Our target is an N-acetyltransferase from Enterococcus avium.

Here is its sequence: MAIDKEIDYMINEKLMYESLVNYYAKKLGISYRKSEVLKENEHVGFVCLNENDEAVGRLNGEINYISYSCHVEGLFVEPEARGAGTGRKLLLEFESIAQKKGCIMSFVETTTNSAPEFYEKLGYSLIGTIADYPIANETFYLYKKRLEEVN

And here is the starting minibinder: MRVKQIPADPYDAAPFHLDLAERSAGHLREFVEAGAPIEKIERQRRAYREALDEADAGLDEIERSA

This is the structural model for those sequences.
Amino acid sequence: MAIDKEIDYMINEKLMYESLVNYYAKKLGISYRKSEVLKENEHVGFVCLNENDEAVGRLNGEINYISYSCHVEGLFVEPEARGAGTGRKLLLEFESIAQKKGCIMSFVETTTNSAPEFYEKLGYSLIGTIADYPIANETFYLYKKRLEEVN
Amino acid sequence: MRVKQIPADPYDAAPFHLDLAERSAGHLREFVEAGAPIEKIERQRRAYREALDEADAGLDEIERSA
């Protein structure tokens, strides 16, 4: 136990995760998508172009193949393109791609108050808020949405 | 409006962002020459900087895998 402190330095958090998943897959007799068990989180990005080929919005997201979840890392829409459904198109496209990749849950973290109506209309539910976080007079919001099969 | 997915392969993603930067630079030049409102110039400048930052991120990834 204590004599192998060198092993503690050699333990890679990623390798521990993969070993644990492999152990339970064998124990349960399931064929967990082997290539996806060893797969790192996948970053996906989207840009929205208007009719003048100007970039008016961006979304960056991440797909977690261990938890089958995704989250929005960033969503920005230029003020001139707000109210035209730009954010909605970006978010729905991200959700569609994530669902096709096996995600069953989507998370959004935001600090803007414009989010409640926008995300709620797209099927997100508020998990909670933290006042004065990450900075004073701001409120942190955490939303979730279960990605259902569309059939 | 059109939503495009950014390519996952950095060898495709970096040119994708460089193309967006080129488009933004072109719009920025046109707006400056036409004396467009400062808000339009600022928005195109922001789009240009963002596209370059994303292209650099892709180029960094290419360099790490070389």

Every structure and every change in binding we discuss is a computer prediction, not a laboratory measurement.

We begin with p.Leu20Tyr/p.Arg46Trp. Leu20, in the binder's first helix, rests on target Val47, while Arg46, in the second, forms a salt bridge with target Glu78. The prediction is a large regression from the starting design. No reliable bound arrangement emerges. The bulky rings may crowd the interface, but we cannot separate their effects.

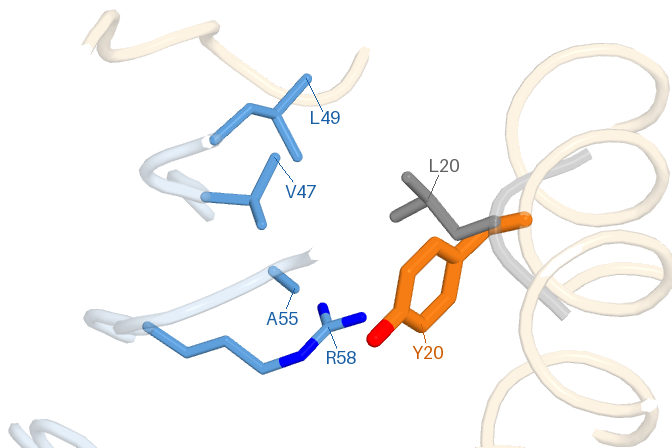
Here is p.Leu20Tyr near target Val47, Leu49, Ala55 and Arg58, with the old side chain gray, the new one orange and the target's residues blue. Each close-up shows one of several predicted models, with close polar atoms joined by dashes; the text counts only contacts that most of the models share.

Next comes p.Arg2Gln/p.Lys4Arg, in the binder's strand. Arg2 and Lys4 make backbone hydrogen bonds to target Leu49 and Val47, respectively. Both lean on Leu49, and Arg2 pairs with target Asp53. Judged against the starting design, the predicted hold is neither firmer nor looser. Those side-chain contacts go, but the backbone bonds survive, which suggests that strand pairing does much of the work. We keep the original.

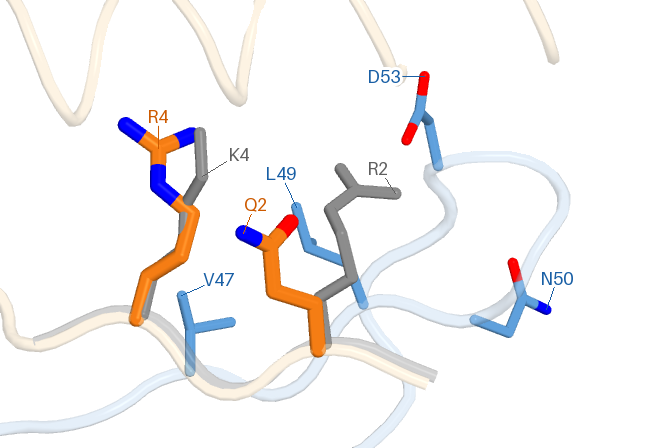
This is p.Arg2Gln/p.Lys4Arg beside target Val47, Leu49, Asn50 and Asp53.

Now take p.Met1Tyr/p.Leu20Asp. Met1, at the binder's tip, lies against target Cys48 and Thr86, and Leu20 covers target Val47. Relative to the starting design, the pair is predicted to strongly disfavor complex formation. There is no trustworthy complex to inspect. Placing a charge against valine could be costly, though the tyrosine may also contribute.

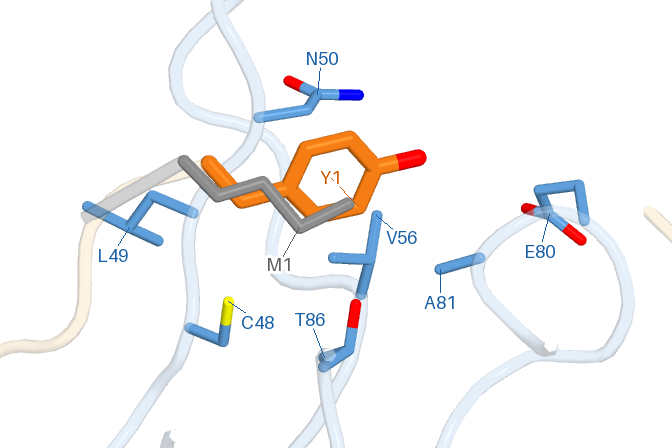
We see p.Met1Tyr with target Cys48, Leu49, Asn50, Glu80 and Thr86 among its neighbors.

The next step is p.Lys4Ile/p.Phe16Gly. Lys4 pairs with the target strand at Val47, and Phe16 reaches that same valine from the first helix. In the prediction, this variant performs far worse than the starting design, and its placement is uncertain. Glycine removes a hydrophobic surface and tends to destabilize helices, so it is a plausible cause, although not an isolated one.

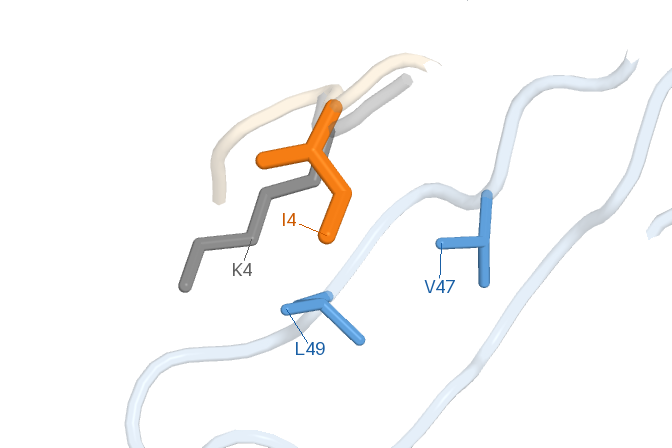
Here p.Lys4Ile appears beside target Val47 and Leu49.

Consider p.Lys4Glu alone, replacing the lysine that bonds to the backbone of target Val47 and touches Leu49. With it, the binder is predicted to grip much better, and this becomes our working design. Glu4 keeps the same contacts. Elsewhere, binder Ile6 gains target Val47, Leu20 gains Leu49 and His27 hydrogen-bonds to Asp53, while several contacts with target Glu54 and Glu80 lapse. Shedding a positive charge may help the binder settle, but the local contacts do not explain the gain.

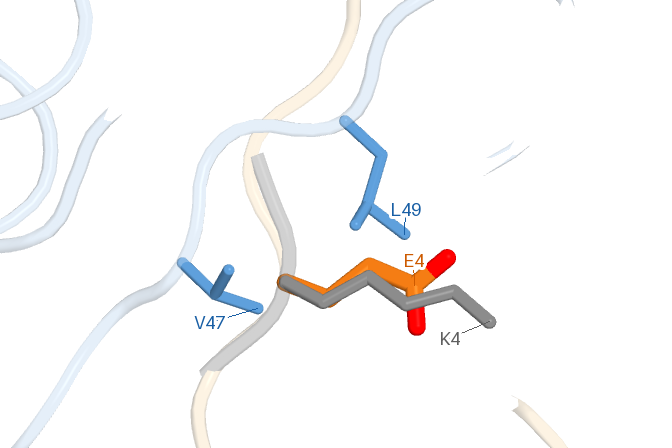
The view shows p.Lys4Glu with target Val47 and Leu49.

We turn to p.Arg2Glu. In the working design, Arg2 pairs with and rests on target Leu49, hydrogen-bonds to the backbone of Asn50 and forms a salt bridge with Asp53. The computed result is a regression. Only the backbone bond to Leu49 remains. Since glutamine was tolerated in an earlier pair, putting a negative charge near Asp53 may matter more than losing the bridge.

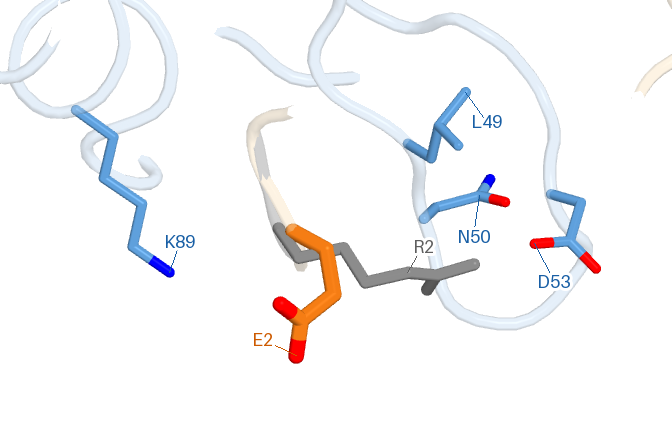
This is p.Arg2Glu with target Leu49, Asn50, Asp53 and Lys89.

Next is p.Phe16Asp/p.Arg43Lys. Phe16 sits on target Val47, and Arg43, in the second helix, touches target Glu54 and pairs with Glu80. Judged against the working design, the predicted hold is far looser, with no dependable binding geometry. Lysine preserves the charge, whereas aspartate replaces a hydrophobic ring with an acid. That makes position 16 the likelier cause, without proving it.

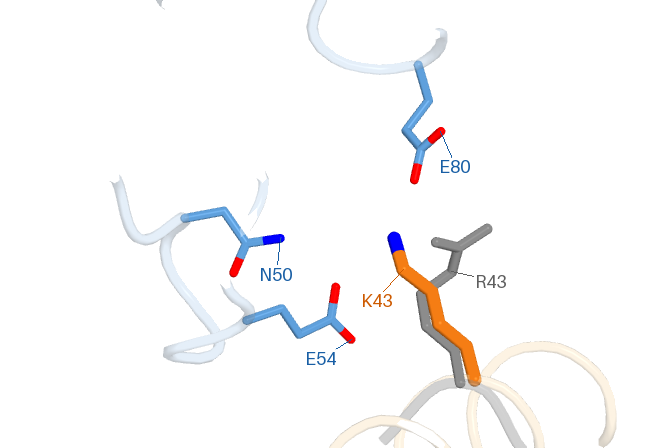
Here p.Arg43Lys is laid onto the earlier design's pose, near target Asn50, Glu54 and Glu80.

Now we try p.Arg43His/p.Gln44Glu. Arg43 bridges to target Glu80, and Gln44 hydrogen-bonds to the backbone of target Asn52. Relative to the working design, these changes appear in the model to strongly disfavor complex formation. His43 lies against target Glu78 and Pro79, while Glu44 comes close to target Glu54. Binder Ile6 and Leu20 also lose hydrophobic contacts. Repulsion between the glutamates is a reasonable suspect, though both changes may count.

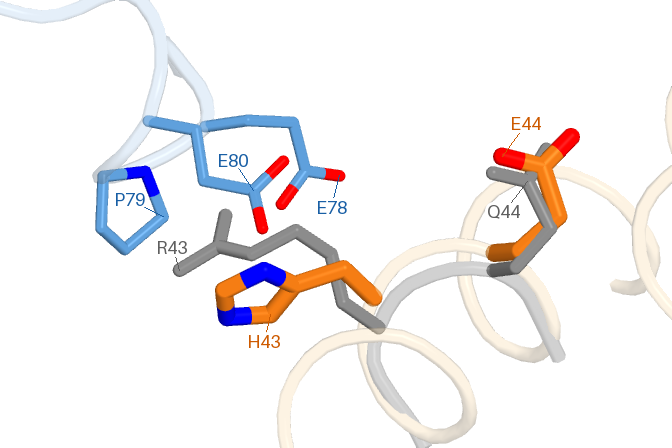
We see p.Arg43His/p.Gln44Glu near target Glu78, Pro79 and Glu80, with the old binder laid onto the new pose.

What about p.Arg43Ser by itself, replacing the arginine that meets target Glu54 and Glu80? This variant is predicted to perform on par with the working design, so we leave it aside. Ser43 hydrogen-bonds to target Glu78 and Glu80, and binder Leu20 shifts from target Leu49 to Val47. Apparently a small polar group can stand in for the salt bridge.

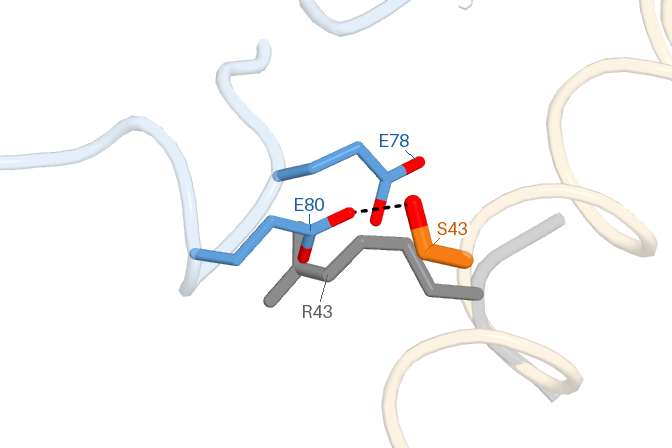
Here is p.Arg43Ser beside target Glu78 and Glu80, with the old binder laid onto the new pose.

We move to p.Gln5Val/p.His27Met. Gln5, in the strand, lies on target Phe46. His27, in the first helix, touches target Asn52 and hydrogen-bonds to Asp53. With these changes, the predicted grip is much worse, and the model finds no convincing placement. Both swaps trade a polar side chain for a nonpolar one, but we cannot tell which matters.

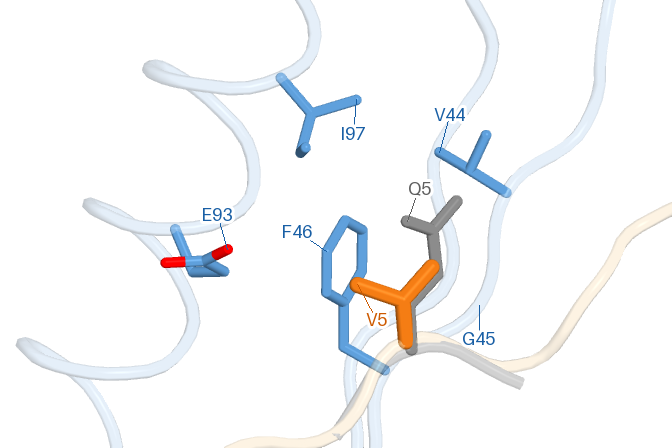
This is p.Gln5Val with target Val44, Gly45, Phe46, Glu93 and Ile97.

Now for p.Val3His. Val3 points from the binder's strand into a pocket made by target Phe46, Cys48, Lys89, Leu90 and Glu93. The prediction is a large regression from the working design. Histidine still meets Cys48, Lys89 and Glu93, but loses Phe46 and Leu90. A larger, polar ring probably cannot settle into the hydrophobic part of the pocket as valine does.

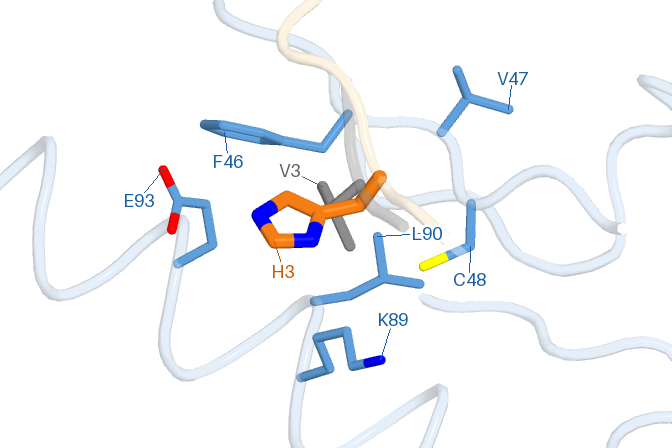
We see p.Val3His among target Phe46, Val47, Cys48, Lys89, Leu90 and Glu93.

The next pair is p.Ser24Asn/p.Arg46Lys. Ser24, in the first helix, only grazes target Asp53, and Arg46 has no consistent partner in the working design. By comparison, the variant's predicted hold is firmer, and we carry both changes forward. Asn24 hydrogen-bonds to the backbone of Asp53, and Lys46 forms a salt bridge with target Glu78. Binder Gln44 also engages target Glu54, although binder Glu50 approaches the like-charged Glu78. Asparagine's longer reach and the new bridge could each help.

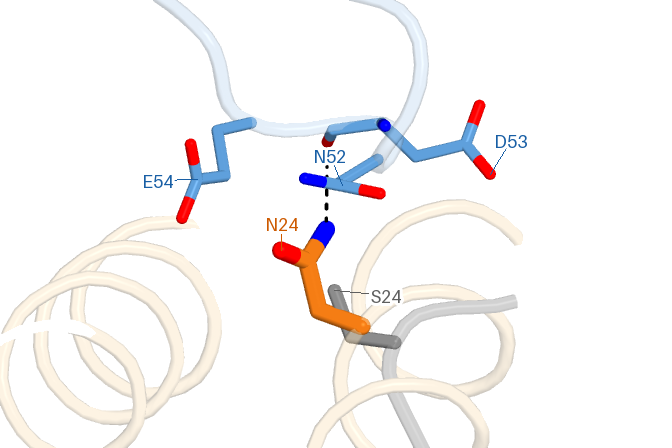
Here p.Ser24Asn appears beside target Asn52, Asp53 and Glu54.

Take p.Arg2Met/p.Gln5Phe. Arg2 engages target Leu49, Asn50 and Asp53, and Gln5 rests on target Phe46. Relative to the working design, the pair is computed to strongly disfavor complex formation. Met2 keeps only its backbone bond to Leu49, Phe5 touches target Val44 and Phe46, and binder Lys46 loses its salt bridge. The added hydrophobic contact seems not to compensate, though neither change is isolated.

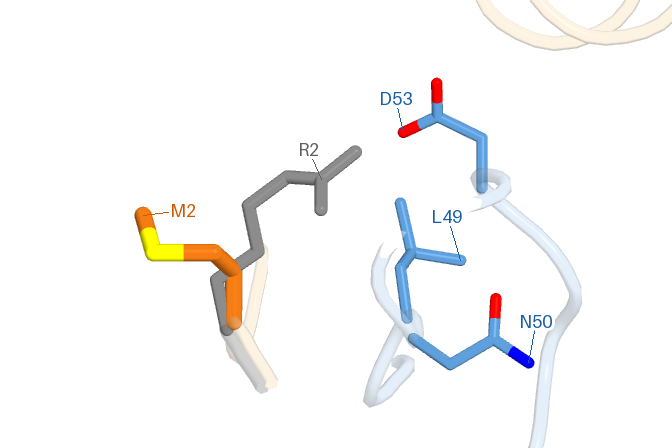
The view shows p.Arg2Met with target Leu49, Asn50 and Asp53.

Then comes p.Glu4Leu/p.His27Tyr. Glu4 pairs with target Val47 and touches Leu49, while His27 lies along target Asn52 and Asp53, hydrogen-bonding to the latter. The variant is predicted to perform on par with the working design, which we retain. Leu4 keeps only the backbone bond, and Tyr27 preserves the packing without the hydrogen bond. Unless the effects cancel, neither the acid at position 4 nor that hydrogen bond is essential.

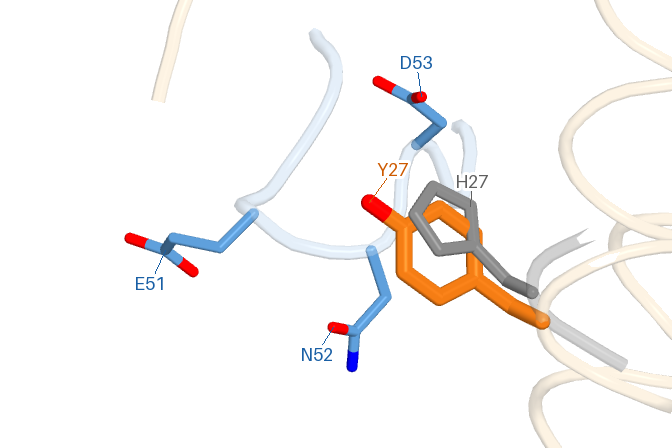
This is p.His27Tyr next to target Glu51, Asn52 and Asp53.

Consider p.His17Phe, at a position in the first helix with no lasting target contact. With it, the binder is predicted to grip better, and the change joins the working design. Phe17 has no regular partner on the target either. However, binder Met1 gains target Lys89, binder Ile6 reaches target Arg58, and the binder's own Glu54 forms a salt bridge with that arginine. Binder Arg2 loses its bond to target Asn50. The benefit is presumably indirect, perhaps through packing within the binder.

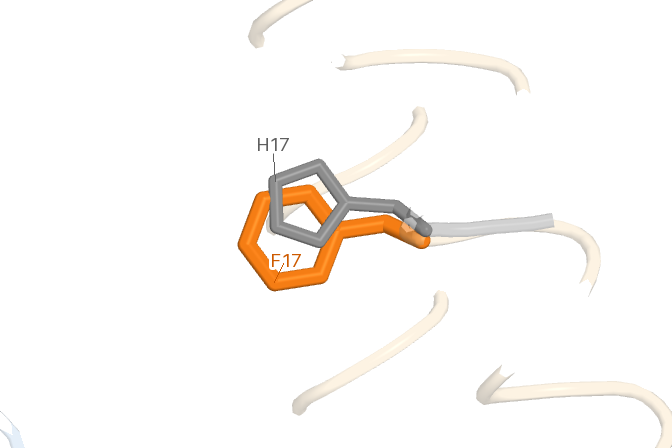
Here is p.His17Phe, with no target residue close enough to be drawn.

Now p.Lys46Arg restores the original residue in place of the lysine paired with target Glu78. The prediction is essentially no change from the working design, so lysine stays. Arg46 pairs with target Glu80 instead. Either positive side chain seems to suit this acidic patch, which hints that Asn24 supplied the earlier gain.

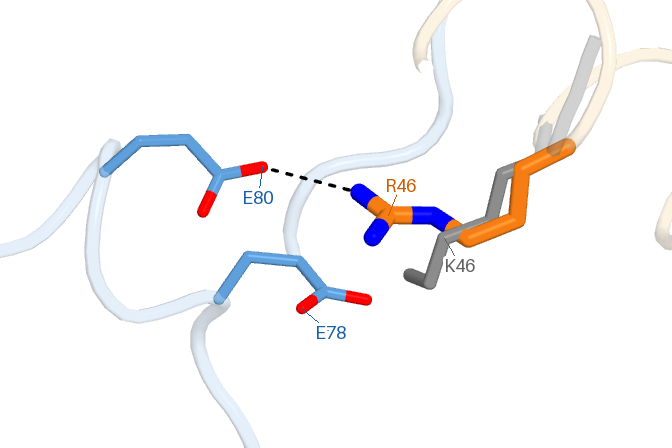
We see p.Lys46Arg beside target Glu78 and Glu80.

The best design overall therefore carries p.Lys4Glu/p.His17Phe/p.Ser24Asn/p.Arg46Lys. It is predicted to bind far better than the starting design, with a confidently modelled interface.

Here is its sequence: MRVEQIPADPYDAAPFFLDLAERNAGHLREFVEAGAPIEKIERQRKAYREALDEADAGLDEIERSA

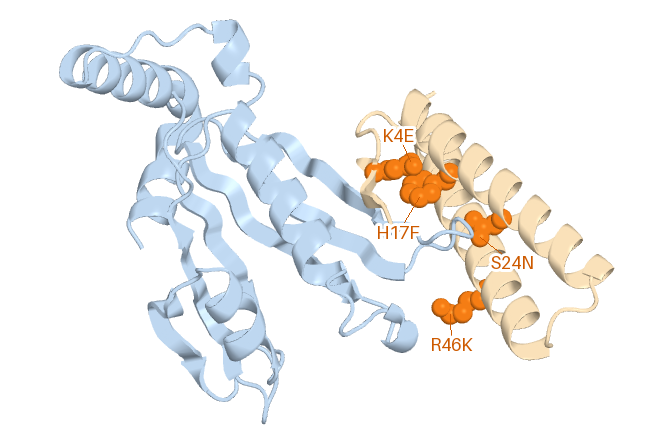
This is the whole final complex, with the target pale blue, the binder pale orange and the side chains that differ from the start as orange spheres.

So what does this target want? The predictions favor a binder whose residues 2, 4 and 6 pair by their backbones with target Leu49, Val47 and Gly45. Position 3 should be compact and hydrophobic, like valine, to reach target Phe46 and Leu90. Phe16 and Leu20 appear worth keeping over target Val47 and Leu49, although they were only replaced alongside other changes. Glutamate is favored over lysine at position 4, and phenylalanine over histidine at position 17.

Around this core, the predictions favor polar partners for the target's acidic loops: binder Arg2 and Arg23 for Asp53, Asn24 for its backbone, and Gln44 near target Glu54. Facing target Glu78 and Glu80, binder position 43 accepts arginine or serine, and position 46 lysine or arginine. They argue against histidine at binder position 3 and an acid at position 2. More tentatively, since these changes came in pairs, they discourage an acid at 44, nonpolar replacements for Gln5, and giving up the hydrophobic side chains at 16 and 20.